Substitutions in a nanobody against a PD-(D/E)XK nuclease family protein

The surface covered by this nanobody combined strand and helix, with hydrophobic side chains at its center and charges around them. It belonged to a PD-(D/E)XK nuclease family protein from Methylobacterium oryzae. All structures and binding outcomes here were computed, and none was measured.

Target: MALSGRVRAGGTDRVVQGRVDRLALTVDTVHLADFKTGRPPEPGAPLPEAEAGQIALYARLLAQIYPGRTIRPVLVWTSGPVLRALGPDDVAAALDRIGIEA

Starting nanobody: EVQLQASGGGLVQAGGSLRLSCAASGSINDDYLLAWYRQSPGKERELVAKSLGGDRYYADSVKGRFTISNDAAKNTVDLQMNSLKPEDTAVYYCNALDLEKILKLRPGYDVWGQGTQVTVSS

Numbering is sequential along each chain, not by an antibody scheme. Each trial changed the binder and was compared with the parent, the best design so far. Binder position 45 lay in the framework, 30–33 in CDR1, 50–55 in CDR2 and 95–110 in CDR3.

Trial 1. p.Leu99Lys, p.Leu105Lys and p.Tyr109Asn replaced residues touching, respectively, target Ala9; Val16, Gly18, Gln54, Leu57 and Tyr58; and Ala50, Gln54 and Ile98. With these applied, predicted binding weakened greatly. No reliable pose emerged, perhaps because charged and polar groups suited these hydrophobic surfaces poorly.

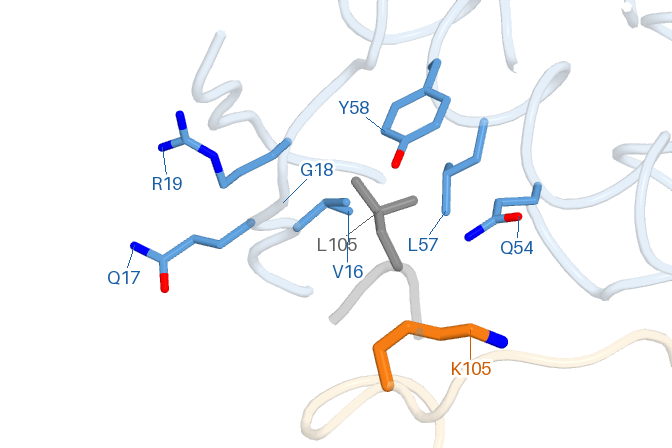
p.Leu105Lys on the parent's pose, with the old side chain gray, the new orange, and target residues including Val16, Leu57 and Tyr58 blue. Throughout, dashed lines are the polar contacts of just the one model drawn; only those that persist from model to model count as bonds in the text.

Trial 2. p.Leu33Met and p.Lys50Arg altered residues grazing target Arg97–Gly99 and Asp96, respectively, while p.Leu105Ile reshaped the contact with target Leu57 and Tyr58. This binder was predicted to hold far more loosely. Its placement was uncertain; hydrophobicity alone may not suffice at 105.

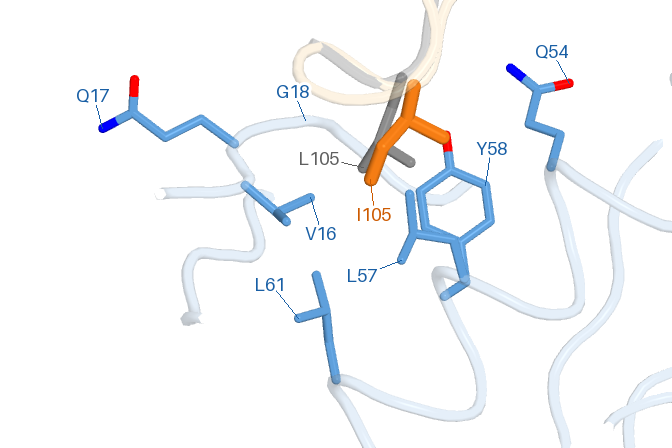
p.Leu105Ile on the parent's pose, near target Val16, Leu57 and Tyr58.

Trial 3. p.Asn95Gln lengthened a residue brushing target Arg97, p.Leu99Ala shortened one against target Ala9, and p.Tyr109Phe changed one hydrogen-bonded to the target backbone at Ala50 and Gln54. Afterward, the modeled complex was much less stable. No dependable pose remained, possibly reflecting the lost tyrosine hydroxyl.

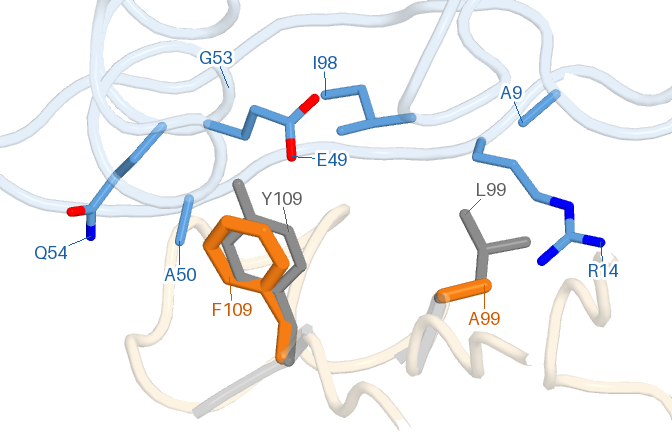
p.Tyr109Phe and p.Leu99Ala on the parent's pose, near target Ala9, Ala50 and Gln54.

Trial 4. p.Asp30Ser changed a residue without steady contact, p.Lys104Arg one skimming target Gln17 and Gly18, and p.Tyr109His the ring against target Ala50 and Ile98. The variant was expected to bind far less avidly than the parent. Its pose was unresolved; histidine may have lacked tyrosine's reach.

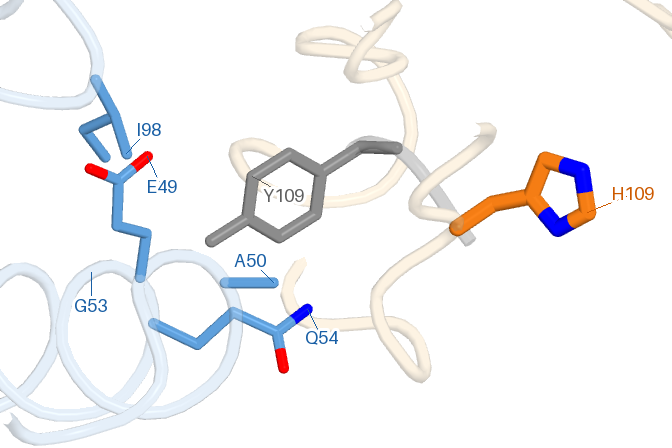
p.Tyr109His near target Ala50, Gln54 and Ile98.

Trial 5. p.Leu97Phe, p.Leu103Lys and p.Leu105Tyr replaced leucines against, respectively, target Arg97 and Ile98; Arg14 and Gln17; and Val16, Leu57 and Tyr58. Modeling suggested much looser binding. No convincing arrangement appeared; the rings may have crowded the interface, or lysine repelled target Arg14.

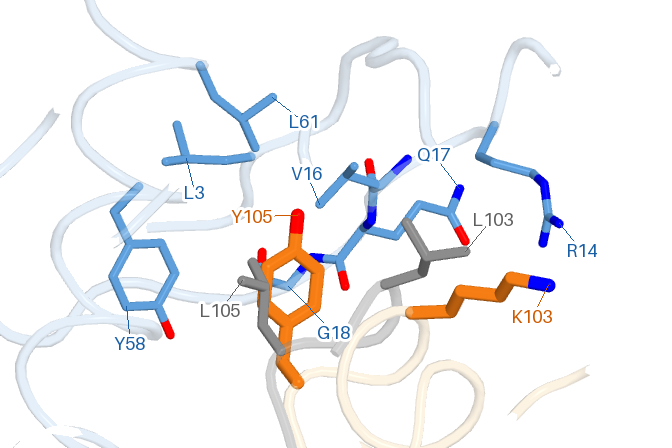
p.Leu105Tyr and p.Leu103Lys on the parent's pose, near target Arg14, Val16 and Tyr58.

Trial 6. p.Leu103Ser shrank the residue against target Arg14, p.Tyr109Phe removed the hydroxyl near target Ala50, and p.Asp110Asn neutralized the salt-bridge partner of target Arg97. With these applied, predicted binding fell sharply. The binder could not be placed reliably, plausibly because packing and polar contacts suffered together.

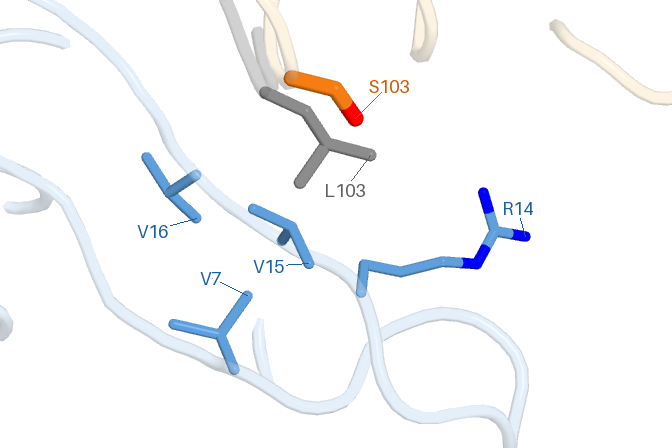
p.Leu103Ser on the parent's pose, near target Arg14 and Val16.

Trial 7. p.Leu52Phe, p.Leu97Ile and p.Leu99Ile replaced leucines touching, respectively, target Gly10; Arg97 and Ile98; and Ala9. This binder was predicted to hold far more tightly and became the parent. Phe52 covered target Ala9, Gly10 and Gly99, Ile97 kept target Ile98, and Ile99 made only glancing contact. Binder Lys50 gained a salt bridge to target Asp96, Ile102 reached target Leu57, and Arg45 no longer sat near like-charged target Arg97. The binder may have seated better overall, but no substitution could be credited alone.

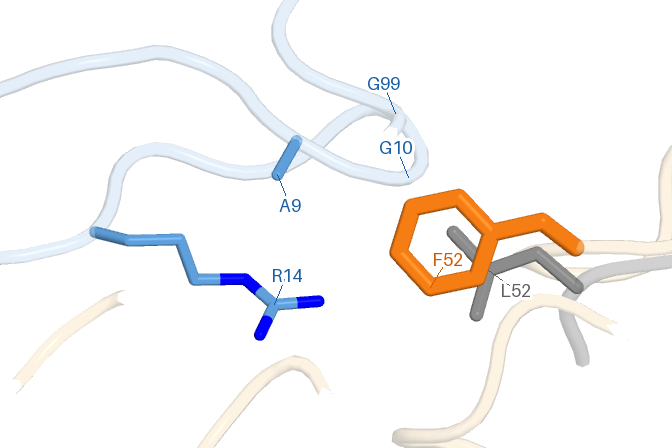
p.Leu52Phe near target Ala9, Gly10 and Gly99.

Trial 8. p.Leu33Arg replaced a residue grazing target Arg97–Gly99. The modeled complex was about equally stable, and the parent was kept. Arg33 hydrogen-bonded to target Arg97's backbone and lay against Arg97 and Ile98; the cost of confining a charged side chain may have offset these contacts.

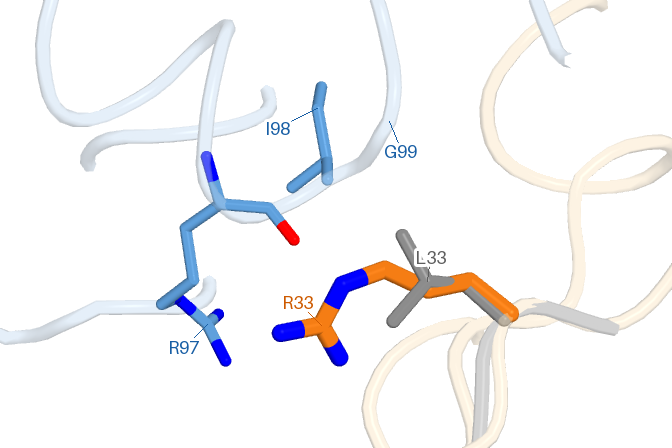
p.Leu33Arg near target Arg97, Ile98 and Gly99.

Trial 9. p.Phe52Leu, p.Ile97Phe and p.Asp110Glu altered residues meeting, respectively, target Ala9, Gly10 and Gly99; Ile98; and Ala50 and Arg97. The variant was expected to bind far less avidly. No trustworthy pose emerged. As in trial 5, a ring at binder position 97 may have been too bulky.

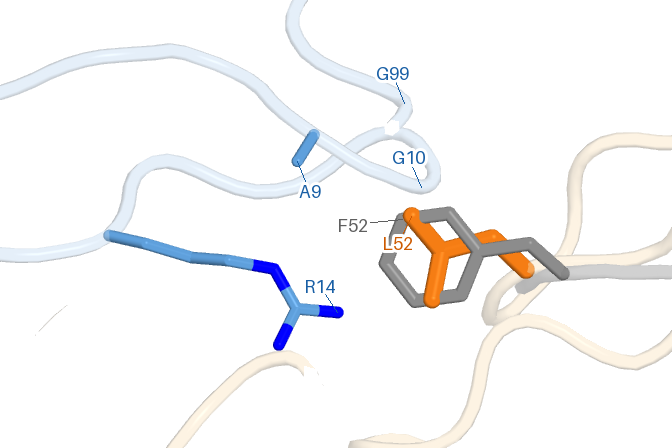
p.Phe52Leu near target Ala9, Gly10 and Gly99.

Trial 10. p.Leu33Gly removed a side chain brushing target Ile98, while p.Lys50Glu and p.Arg106Glu reversed charges paired with target Asp96 and skimming target Gln54, respectively. Modeling suggested greatly loosened binding. The pose was uncertain; Glu50 may have repelled its former partner.

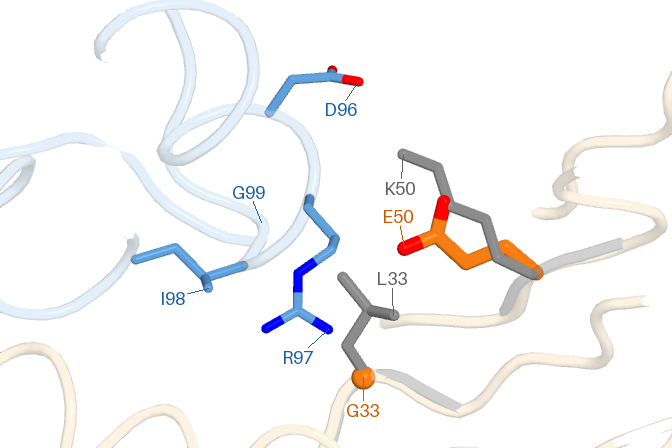
p.Lys50Glu and p.Leu33Gly on the parent's pose, near target Asp96 and Ile98.

Trial 11. p.Pro107Leu replaced a residue with no lasting target contact. With it applied, predicted binding strengthened, and the variant became the parent. Leu107 rested against target Ala50 and Gln54, probably burying helix surface that proline had left uncovered.

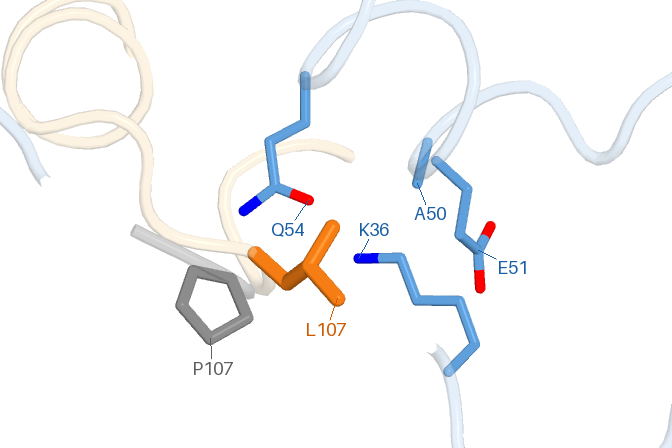
p.Pro107Leu near target Ala50, Glu51 and Gln54.

Trial 12. p.Leu33Trp, p.Leu103Ile, p.Leu105Gly and p.Leu107Lys replaced leucines that, respectively, grazed target Arg97–Gly99; met Arg14 and Gln17; nestled among Val16, Leu57 and Tyr58; and covered Ala50 and Gln54. This binder was predicted to hold far more loosely. Trp33 gained packing and a hydrogen bond to target Ile98's backbone, and Ile103 added target Val16. However, Gly105 made only a backbone bond to target Gln17, Lys107 lost steady contact, and Tyr109 left target Ile98. The lost packing probably outweighed the gains.

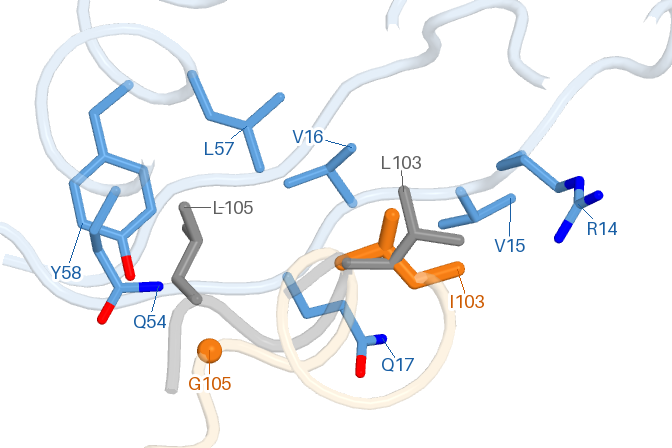
p.Leu103Ile and p.Leu105Gly near target Val16, Gln17, Leu57 and Tyr58.

Trial 13. p.Ile99Val trimmed a residue lightly touching target Ala9, Arg14 and Ile98. The modeled complex was about as stable, and the parent stayed. Val99 kept the same faint contacts, suggesting that the missing carbon had contributed little.

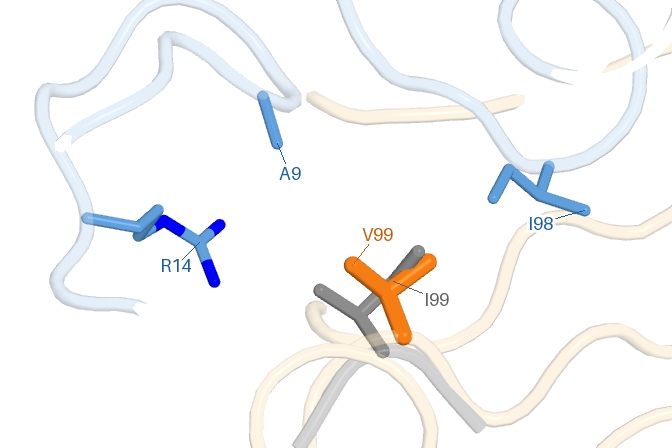
p.Ile99Val near target Ala9, Arg14 and Ile98.

Trial 14. p.Leu33Gly and p.Lys104Tyr changed residues skimming target Arg97–Gly99 and Gln17–Gly18, respectively; p.Leu105Ile changed the contact with target Leu57 and Tyr58, and p.Asp110Tyr the partner of target Arg97. The variant was expected to bind far less avidly. No reliable placement emerged, perhaps because altered branching at 105 compounded the loss of a salt bridge.

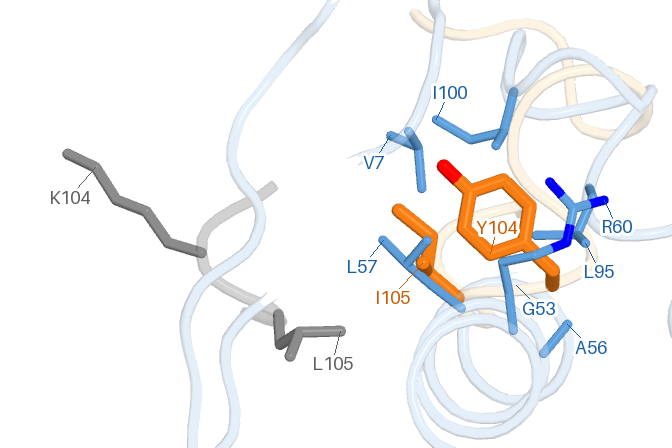
p.Leu105Ile and p.Lys104Tyr on the parent's pose, with target Gly53, Leu57 and Arg60.

Trial 15. p.Phe52Leu and p.Ile99Leu restored the starting residues near target Ala9, p.Lys104Arg changed one brushing target Gln17 and Gly18, and p.Leu107Met one against target Ala50 and Gln54. Modeling suggested tighter binding, making this the parent. Met107 additionally reached target Glu51, Leu52 kept target Ala9 and Gly10, and binder Leu33 settled against target Ile98. Leu99 and Arg104 touched only lightly. Methionine's reach may have helped, though it was not tested alone.

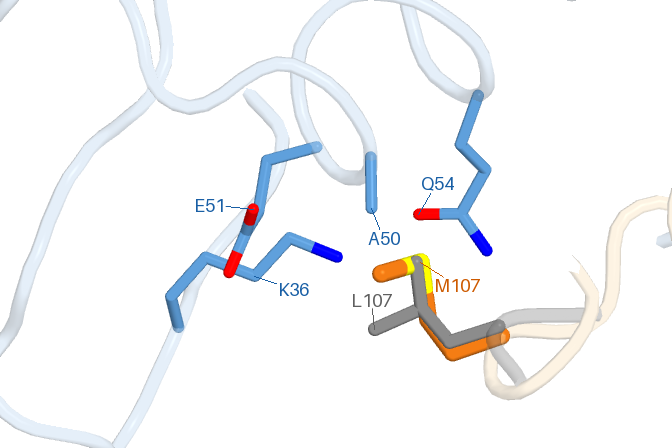
p.Leu107Met near target Ala50, Glu51 and Gln54.

Trial 16. p.Arg104Tyr, p.Leu105Pro, p.Met107Leu and p.Asp110Ala replaced residues that, respectively, grazed target Gln17 and Gly18; met Leu57 and Tyr58; covered Ala50, Glu51 and Gln54; and paired with Arg97. With these applied, predicted binding weakened greatly. The pose was unresolved. Proline may have distorted the loop, and alanine could form no salt bridge.

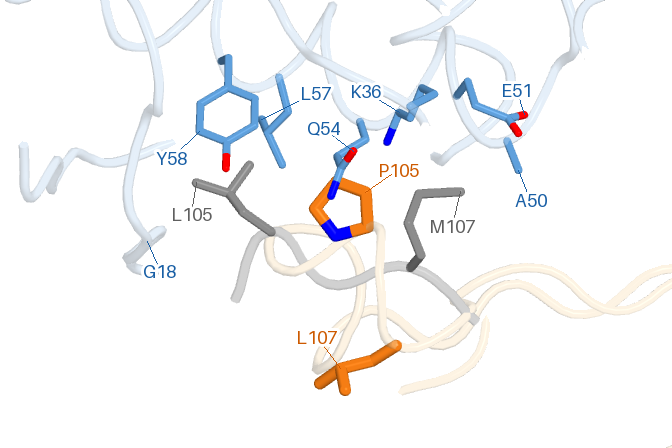
p.Leu105Pro and p.Met107Leu on the parent's pose, near target Ala50, Gln54 and Tyr58.

Trial 17. p.Ile97Leu changed the contact with target Ile98, p.Arg104Lys the faint one with target Gln17 and Gly18, and p.Met107Gly that with target Ala50, Glu51 and Gln54. This binder was predicted to hold far more loosely. No dependable pose appeared. Glycine may have both removed packing and slackened the loop, though losing Ile97 could also have mattered.

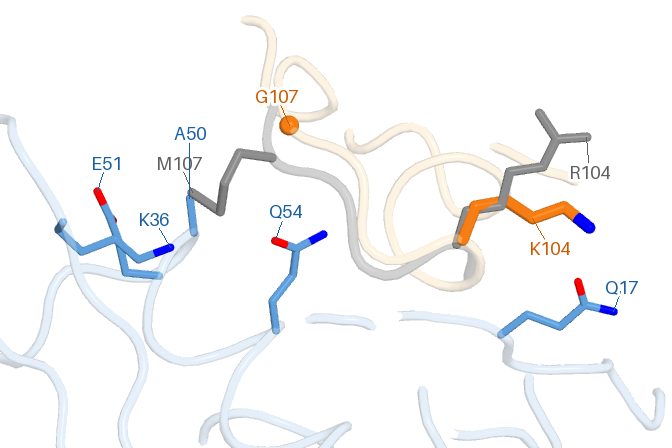
p.Met107Gly and p.Arg104Lys near target Gln17, Ala50 and Gln54.

Trial 18. p.Asp55Tyr, p.Ile97Leu, p.Leu105Tyr and p.Asp110Arg altered residues that, respectively, brushed target Gly10 and Gly11; met Ile98; lay among Val16, Leu57 and Tyr58; and paired with Arg97. Afterward, the modeled complex was much less stable. Tyr55 met target Gly10 and Leu97 kept target Ile98, but Tyr105 left target Val16 and Leu57 and reached Arg19. Arg110 sat near like-charged target Arg97 and paired with target Glu49, whose bridge to binder Arg45 vanished. Poorer packing and charge repulsion probably both contributed.

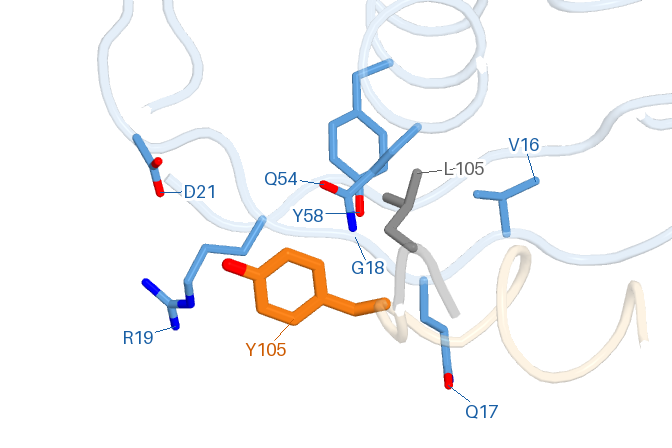
p.Leu105Tyr near target Gly18, Arg19 and Tyr58.

The best design came from trial 15. It carried p.Leu97Ile, p.Lys104Arg and p.Pro107Met relative to the start, was predicted to bind far better, and had a confidently modeled interface.

Final nanobody: EVQLQASGGGLVQAGGSLRLSCAASGSINDDYLLAWYRQSPGKERELVAKSLGGDRYYADSVKGRFTISNDAAKNTVDLQMNSLKPEDTAVYYCNAIDLEKILRLRMGYDVWGQGTQVTVSS

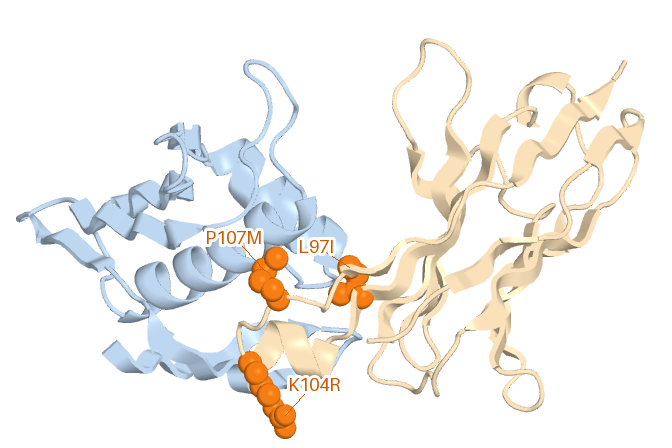
The final complex, with the target pale blue, the binder pale orange and side chains differing from the start as orange spheres.

The predictions favored an interface carried by CDR3: Leu105 among target Val16, Leu57 and Tyr58; Tyr109 hydrogen-bonded to the target backbone at Ala50 and Gln54; Leu103 against target Arg14, with a backbone bond to Gln17; and Ile102 on target Gln54 and Leu57. They also favored isoleucine at 97 against target Ile98, and leucine or methionine at 107 on the target helix. Around this core, binder Asp110, Arg45 and Asp31 paired with target Arg97, Glu49 and Arg14, respectively. Binder positions 33, 52 and 99 allowed some variation.

The predictions disfavored replacing Leu105, Tyr109 or Asp110, a ring at 97, glycine or lysine at 107, and an acid facing target Asp96. Each came only alongside other substitutions, so their individual costs remained uncertain.